The target is a DUF4325 domain-containing protein from Methanospirillum, possibly a single domain of it: MNIKVITLTGEHCISVDDGQKIFDLVHPLLEKGEDVTLDFTDIHICASPFFNTAIGQLLRDIPIEQLQGHLKFVNLSPYGNQVAKKVISNAKEYYTNPNLQKAIDDTLLGIAESA

The starting binder is a nanobody, numbered sequentially along its chain, as is the target: QVQLQESGGGLVQPGGSLRLSCAASGRIFSIPAVSWFRQAPGKEREFVAVADWEFDYTFYADSVQGRFTVSRDDAKNTVYLQMNSLKPEDTAVYYCAITVAVTPGRLEDYWGQGTQVTVSS

A model of the two together, with the target as the first chain:
Amino acid sequence: MNIKVITLTGEHCISVDDGQKIFDLVHPLLEKGEDVTLDFTDIHICASPFFNTAIGQLLRDIPIEQLQGHLKFVNLSPYGNQVAKKVISNAKEYYTNPNLQKAIDDTLLGIAESA
Amino acid sequence: QVQLQESGGGLVQPGGSLRLSCAASGRIFSIPAVSWFRQAPGKEREFVAVADWEFDYTFYADSVQGRFTVSRDDAKNTVYLQMNSLKPEDTAVYYCAITVAVTPGRLEDYWGQGTQVTVSS
């Protein structure tokens, strides 16, 4: 399935809300093993909150090998590609390492709550 | 829960400057990104700027490029929009939107209430 990102987000992929729109569309398709192509034609910028929400979240319950086999990006700017690559790498490390996951979770919840 | 306090708006003559502030309070672990939007009466909300602190990168709408600058003060959990060479078409309510890390892999957007900026001779 080919999805033109601009039809969901507009020209700028920067927000959590925009990222969630993409996630909600893509996640069920990938769970079924369907191929998904995200087309970034006419997108001016993609910021890390968008990619963390749209793509990073997928690695919570979709194995990286399934993601790599079925999810593709086209027409993404060089900067957008760098952001996406880093986000996927960080999410892969986080979700496949239970000790790291627990350490990060404890830090975020403990310190934020005491503040 | 996170709360935003926006300030720095007002009436200014064309060619003048204003600095908008958006101060965040509450449970804030980190603020990886901020966006600024504006909305004139009867018009759709318009993108102004984004700062992606994770990549030390900013991006501006063509209409404000070279005139507006986004910055931050991490010690105060405050972000700024410096607006120079203001024009009547910059008249709008300006909104800041911060992205907050709540848990690993989970980010949330928080929007300010809006700050009126009026550029008039």

The site is largely helical. Target residues Ile14 to Asp17 and Ile45 to Pro49 offer small hydrophobic surfaces and hydrogen-bonding groups, while Tyr79 to Lys86 and Ile104 to Ala112 provide further nonpolar patches. All structures and binding effects here are computed rather than measured. Each variant alters the best nanobody so far, called the reference.

Asp52→Leu + Tyr57→Ser replaces an aspartate hydrogen-bonded to the backbone and side chain of target Ser48, and a tyrosine lying against Ile45 and Tyr79. The variant is a far poorer predicted binder. It cannot be placed reliably on the target, perhaps because leucine cannot accept those hydrogen bonds.

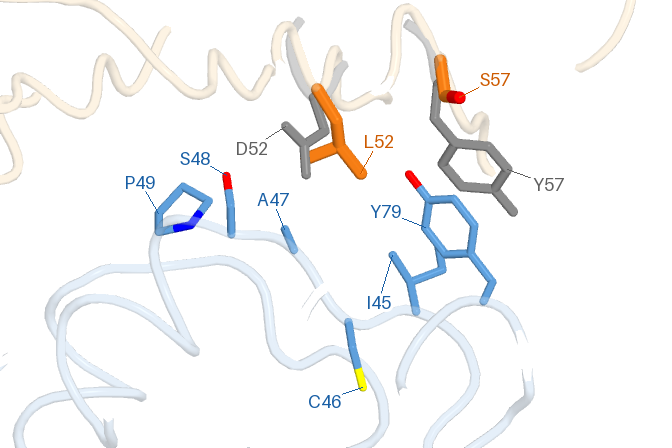
Asp52→Leu + Tyr57→Ser near Ile45, Ser48 and Tyr79, with old side chains gray, new ones orange and target residues blue. Only one of the repeated predictions is pictured each time, with dashes for its possible hydrogen bonds; some don't hold up in repeat predictions, and the text doesn't count them.

In Phe29→Trp + Gly105→Arg, the original phenylalanine touches target Leu108 and Ile111, while the glycine only grazes the surface. The modelled interface improves, and this becomes the reference. Trp29 covers target Ile104, Thr107 and Leu108; Arg105 hydrogen-bonds to Asn52 and lies against Ala91 and Tyr94. The larger side chains probably bury more surface, outweighing contacts lost by binder Pro104.

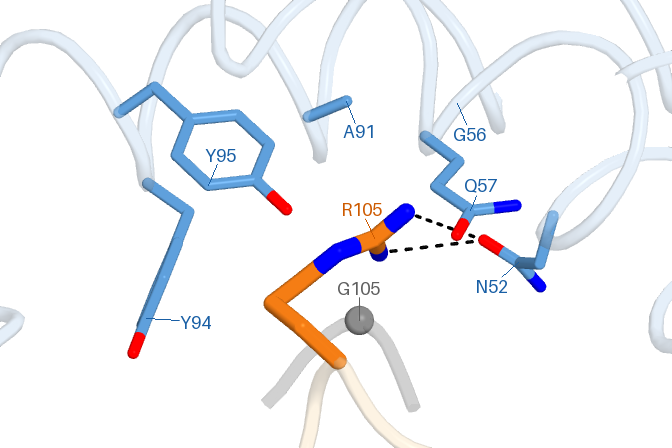
Gly105→Arg with target Asn52, Ala91 and Tyr94.

Val50→Arg + Phe55→Tyr alters a valine at the edge of target Ile14 and Ile45, and a ring set among Ser48, Tyr79, Val83 and Lys86. The modelled interface deteriorates sharply. No dependable arrangement emerges, though both changes may put polar groups in nonpolar surroundings.

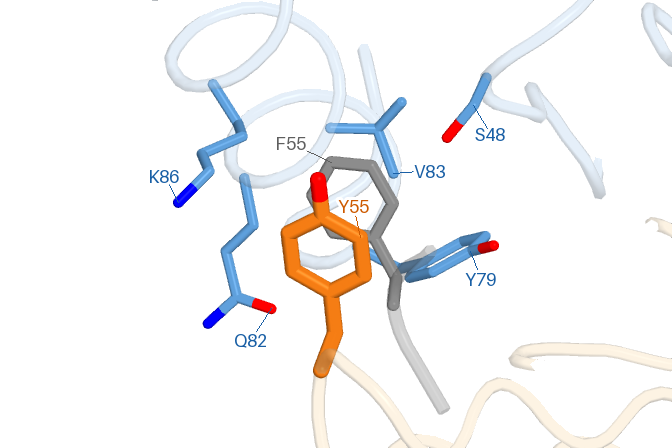
Phe55→Tyr with target Tyr79, Val83 and Lys86.

Asp52→Leu + Thr99→Asp removes the carboxylate holding target Ser48 and a threonine touching Pro49. This is a much poorer predicted binder, with no credible placement. Lost hydrogen bonds or a charge beside proline could be responsible.

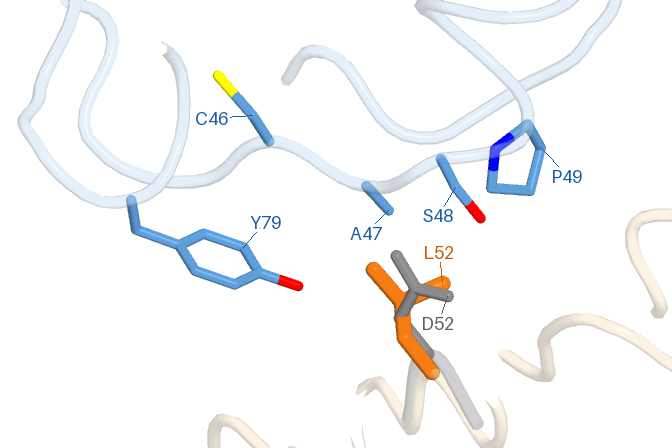
Asp52→Leu, laid onto the reference's pose, with target Ala47, Ser48 and Pro49.

Tyr57→Ser + Thr99→Tyr shrinks a side chain resting on target Tyr79 and enlarges the one on Pro49. The result is a better predicted binder and the new reference. Ser57 hydrogen-bonds to target Tyr79, which binder Phe59 now touches too, and Tyr99 spans target Ile14, Ser15 and Pro49. Either gain may contribute. Tolerance of Ser57 here points to Leu52 as the problem in the first variant.

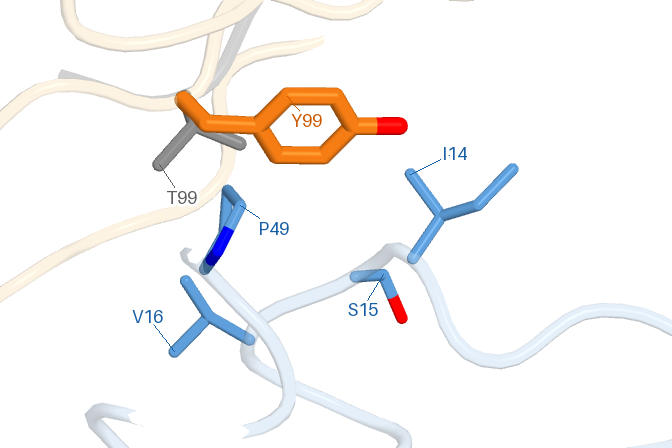
Thr99→Tyr with target Ile14, Ser15 and Pro49.

Phe59→Tyr + Thr103→Lys changes a ring contacting target Ile45 and Tyr79, and a threonine contacting Leu108. The modelled interface deteriorates. Tyr59 keeps only Tyr79 and Lys103 finds no lasting partner, suggesting a loss of hydrophobic packing.

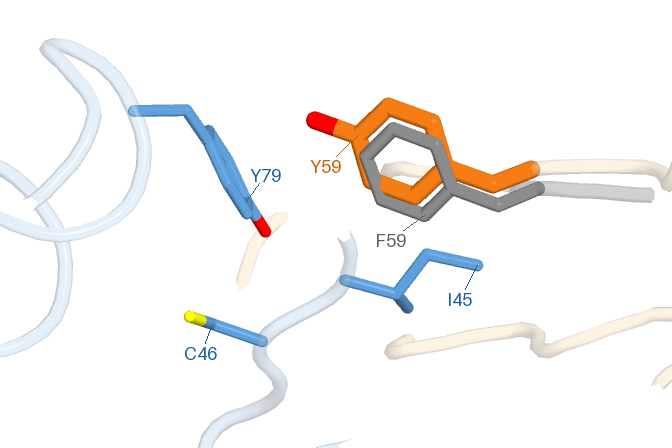
Phe59→Tyr with target Ile45 and Tyr79.

Asp52→Glu + Tyr99→Trp lengthens the acid bonded to target Ser48 and widens the ring over Ile14, Ser15 and Pro49. A far poorer predicted binder results, without a trustworthy pose. Charge and aromatic character are conserved, so size or geometry is the likely difficulty.

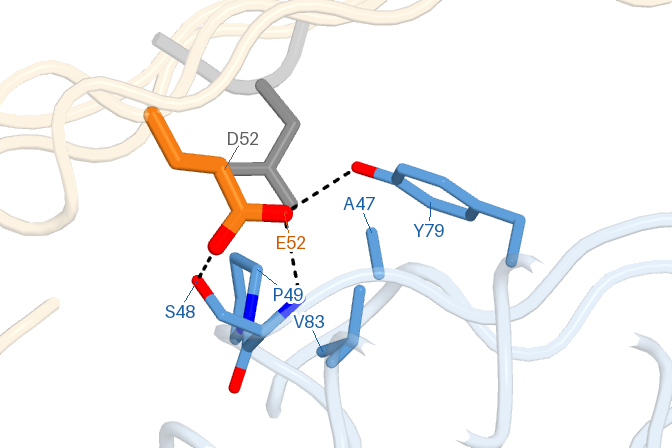
Asp52→Glu with target Ala47, Ser48 and Pro49.

Phe55→Leu + Asp109→Trp replaces the ring along target Tyr79 to Lys86 and an aspartate bonded to the backbone of Val16 and Asp17. The modelled interface deteriorates severely, leaving the pose undefined. Tryptophan cannot reproduce the carboxylate's bonds, which may matter more than relieving repulsion from target Asp17.

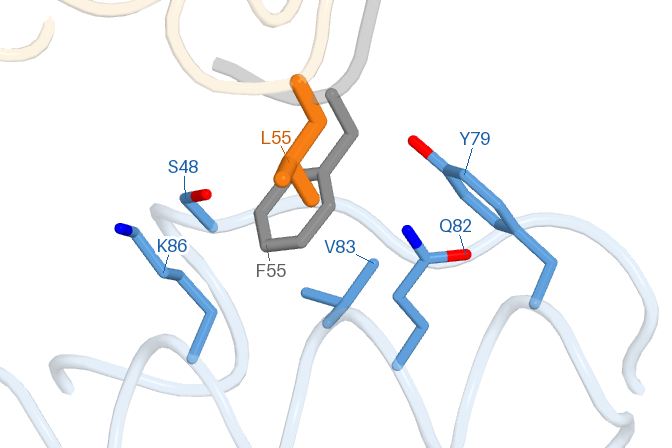
Phe55→Leu with target Tyr79, Gln82, Val83 and Lys86.

In Ile28→Phe + Trp29→Val, the isoleucine merely brushes target Ile111, whereas the tryptophan covers Ile104, Thr107, Leu108 and Ile111. Predicted binding is essentially unchanged, and the reference stays. Phe28 makes no persistent contact, Val29 touches only Leu108, and binder Pro104 regains that same leucine. A large ring at 29 thus seems dispensable.

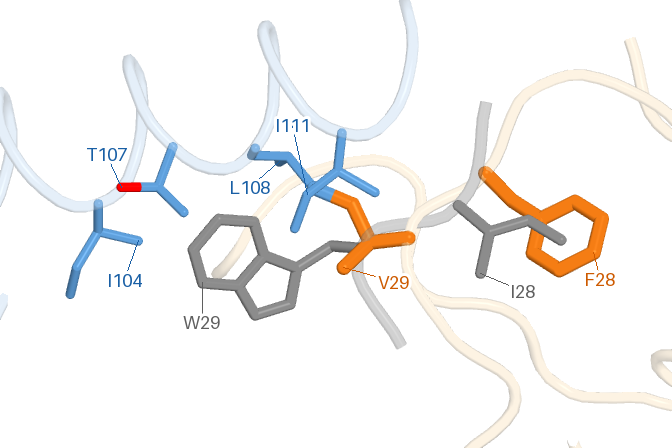
Ile28→Phe + Trp29→Val with target Ile104, Thr107, Leu108 and Ile111.

Val102→Asp + Leu107→Met alters a valine scarcely reaching target Leu108 and a leucine against Val16 and Asn52. The variant is a much poorer predicted binder. Asp102 has no stable partner, Met107 trades Val16 for Pro49, and binder Asp109 loses its bond to the Val16 backbone. That disturbance, or an unpaired charge near a hydrophobic patch, may be the cause.

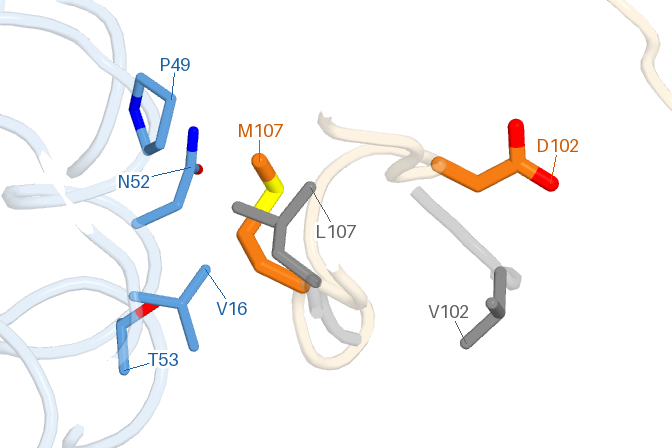
Val102→Asp + Leu107→Met with target Val16, Pro49 and Asn52.

Ala33→Arg + Tyr99→Leu changes two residues touching target Pro49, the tyrosine also covering Ile14 and Ser15. The modelled interface deteriorates greatly, and no reliable complex forms. Arginine may crowd the proline, and leucine lacks a flat face to lay against it.

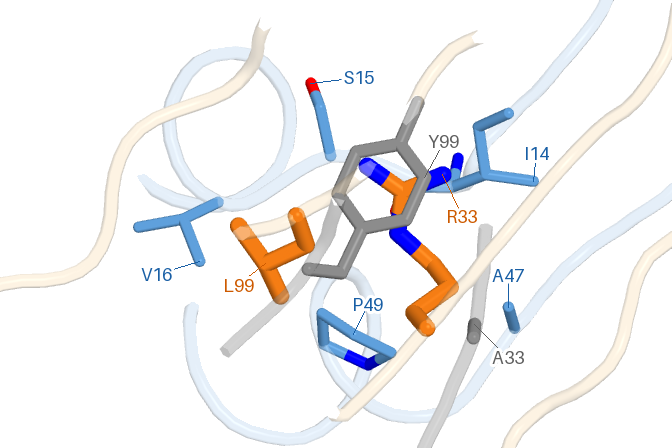
Ala33→Arg + Tyr99→Leu with target Ile14, Ser15 and Pro49.

Val50→Met + Pro104→Phe enlarges the residues touching target Ile14 and Ile104, respectively. It gives a far poorer predicted binder. Met50 adds target Ala47 and Phe104 moves to Tyr94, while binder Asp52 loses packing against Ser48 and replaces Ser57 as hydrogen-bond partner of target Tyr79. The extra bulk appears to upset this polar network.

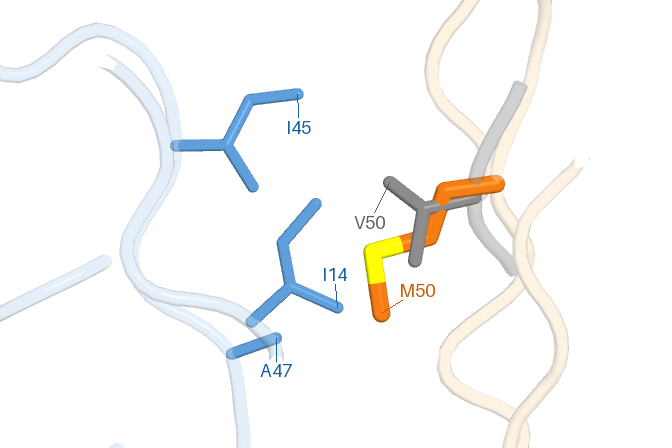
Val50→Met with target Ile14, Ile45 and Ala47.

Arg105→His + Leu107→Gln replaces the arginine bonded to target Asn52 and the leucine against Val16 and Asn52. The modelled interface deteriorates markedly. His105 bonds to target Tyr95 instead, Gln107 touches only Pro49, and binder Asp109 loses its backbone bonds. As with Met107, leaving Val16 coincides with loosening at Asp109, which may explain the decline.

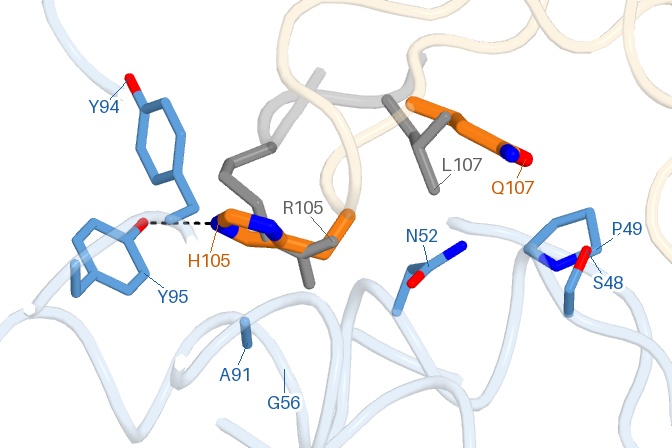
Arg105→His + Leu107→Gln with target Pro49, Asn52, Tyr94 and Tyr95.

Phe55→Met + Tyr99→His exchanges one ring touching target Ser48, Tyr79, Gln82, Val83 and Lys86, and another over Ile14, Ser15 and Pro49. This better predicted binder becomes the reference. His99 keeps the tyrosine's contacts, while Met55 releases Ser48 and Tyr79. Binder Glu54 now reaches target Ser48 and hydrogen-bonds to Asn52 and Asn90, possibly because the slimmer methionine leaves it room.

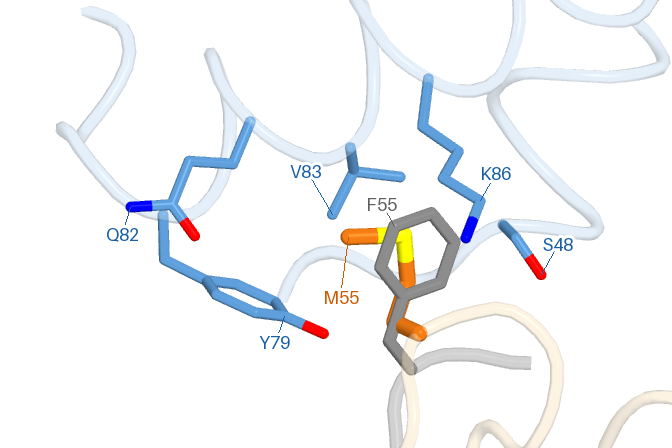
Phe55→Met with target Ser48, Gln82, Val83 and Lys86.

Asp52→Tyr + His99→Phe replaces the partner of target Ser48 and the imidazole over Ile14, Ser15 and Pro49. The modelled interface deteriorates steeply, with no convincing pose. Since position 99 has accommodated a similar ring, suspicion falls mainly on the bulky Tyr52.

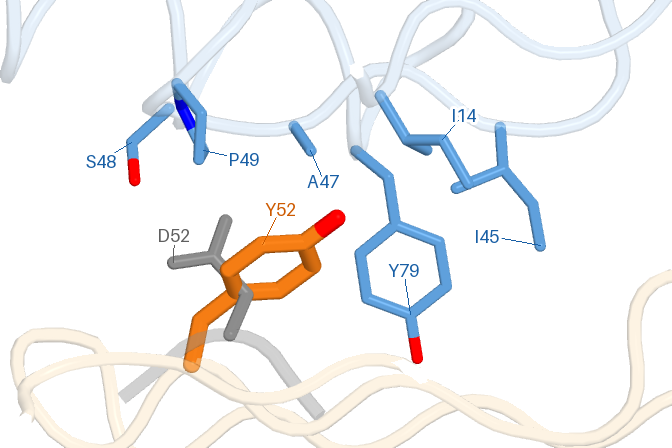
Asp52→Tyr with target Ala47, Ser48 and Tyr79.

Asp52→Val + Leu107→His changes the aspartate bonded to target Ser48 and the leucine now touching Val16 and Pro49. The outcome is a much poorer predicted binder. Val52 meets target Ile45 and Ala47, and His107 bonds to Asn52, but the nanobody shifts and its Trp29, Ala33 and Phe47 lose contacts. The aspartate's bonds probably help set its orientation.

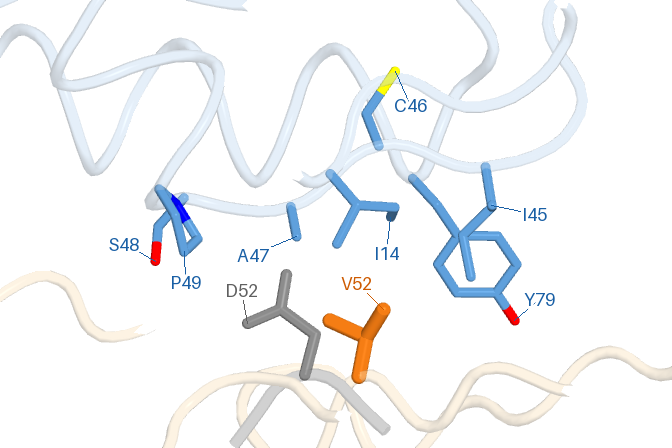
Asp52→Val with target Ile45, Ala47 and Ser48.

In Pro104→His + Leu107→Tyr, the proline starts against target Ile104 and the leucine against Val16 and Pro49. The modelled interface deteriorates. His104 adds target Tyr94 and Tyr107 trades Pro49 for Asn52, but binder Trp29 loses most of its packing. The larger residues may push it away from its helix on the target.

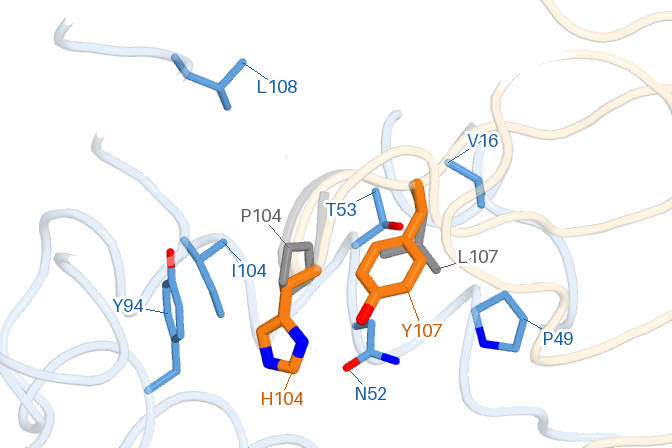
Pro104→His + Leu107→Tyr with target Val16, Asn52, Tyr94 and Ile104.

Val50→Arg + Met55→Phe replaces the valine on target Ile14 and the methionine on Gln82, Val83 and Lys86. The variant is a far poorer predicted binder. Arg50 bonds to the backbone of target Cys46 and Phe55 recovers Ser48 and Tyr79, but binder Glu54 loses its bonds to Asn52 and Asn90. This fits the idea that the ring obstructs Glu54, although burying arginine may also be costly.

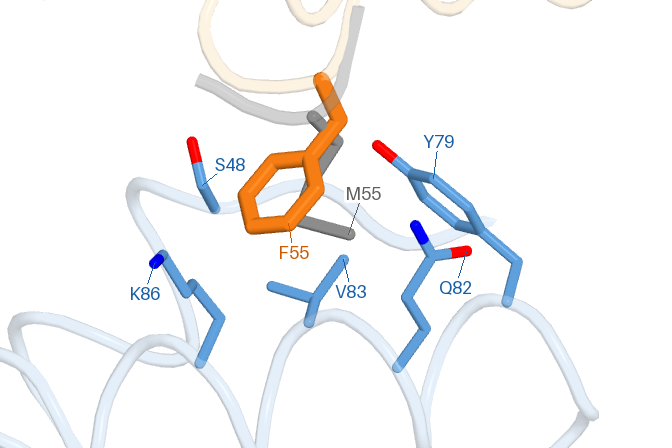
Met55→Phe with target Ser48, Tyr79, Val83 and Lys86.

The best design, a far better predicted binder than the start and one with a confidently modelled interface, carries Phe29→Trp + Phe55→Met + Tyr57→Ser + Thr99→His + Gly105→Arg: QVQLQESGGGLVQPGGSLRLSCAASGRIWSIPAVSWFRQAPGKEREFVAVADWEMDSTFYADSVQGRFTVSRDDAKNTVYLQMNSLKPEDTAVYYCAIHVAVTPRRLEDYWGQGTQVTVSS

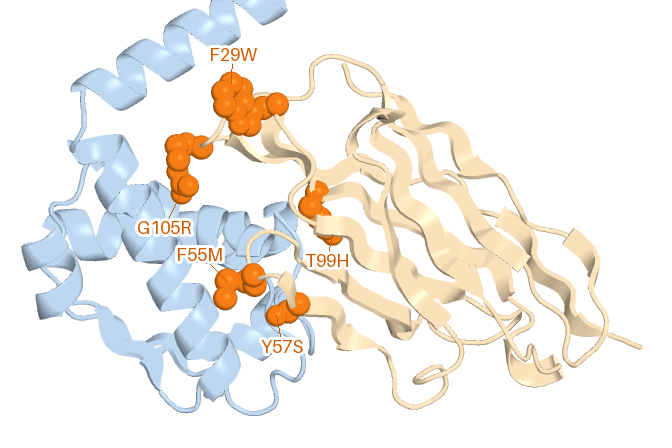
The final complex, with the target pale blue, the binder pale orange and side chains that differ from the start as orange spheres.

The predictions favor short acidic anchors on the binder: Asp52 for target Ser48, and Asp109 for the backbone of Val16 and Asp17. Around them, they favor compact nonpolar residues, with Ala33 on target Pro49, Val50 on Ile14 and Leu107 on Val16, and a moderately sized polar ring at 99. Flexible Met55 suits the target's Val83 patch and seems to let binder Glu54 form hydrogen bonds. Ser57 and Phe59 suit target Tyr79, and Arg105 has the length to span Asn52 and Tyr94. Binder position 29 appears to accept large or small hydrophobic side chains.

Because the changes come in pairs, these individual roles remain inferences. The predictions argue most consistently against replacing the binder's Asp52 or Leu107, and also against added bulk at 33, 50 and 104 and new charges beside the target's hydrophobic patches.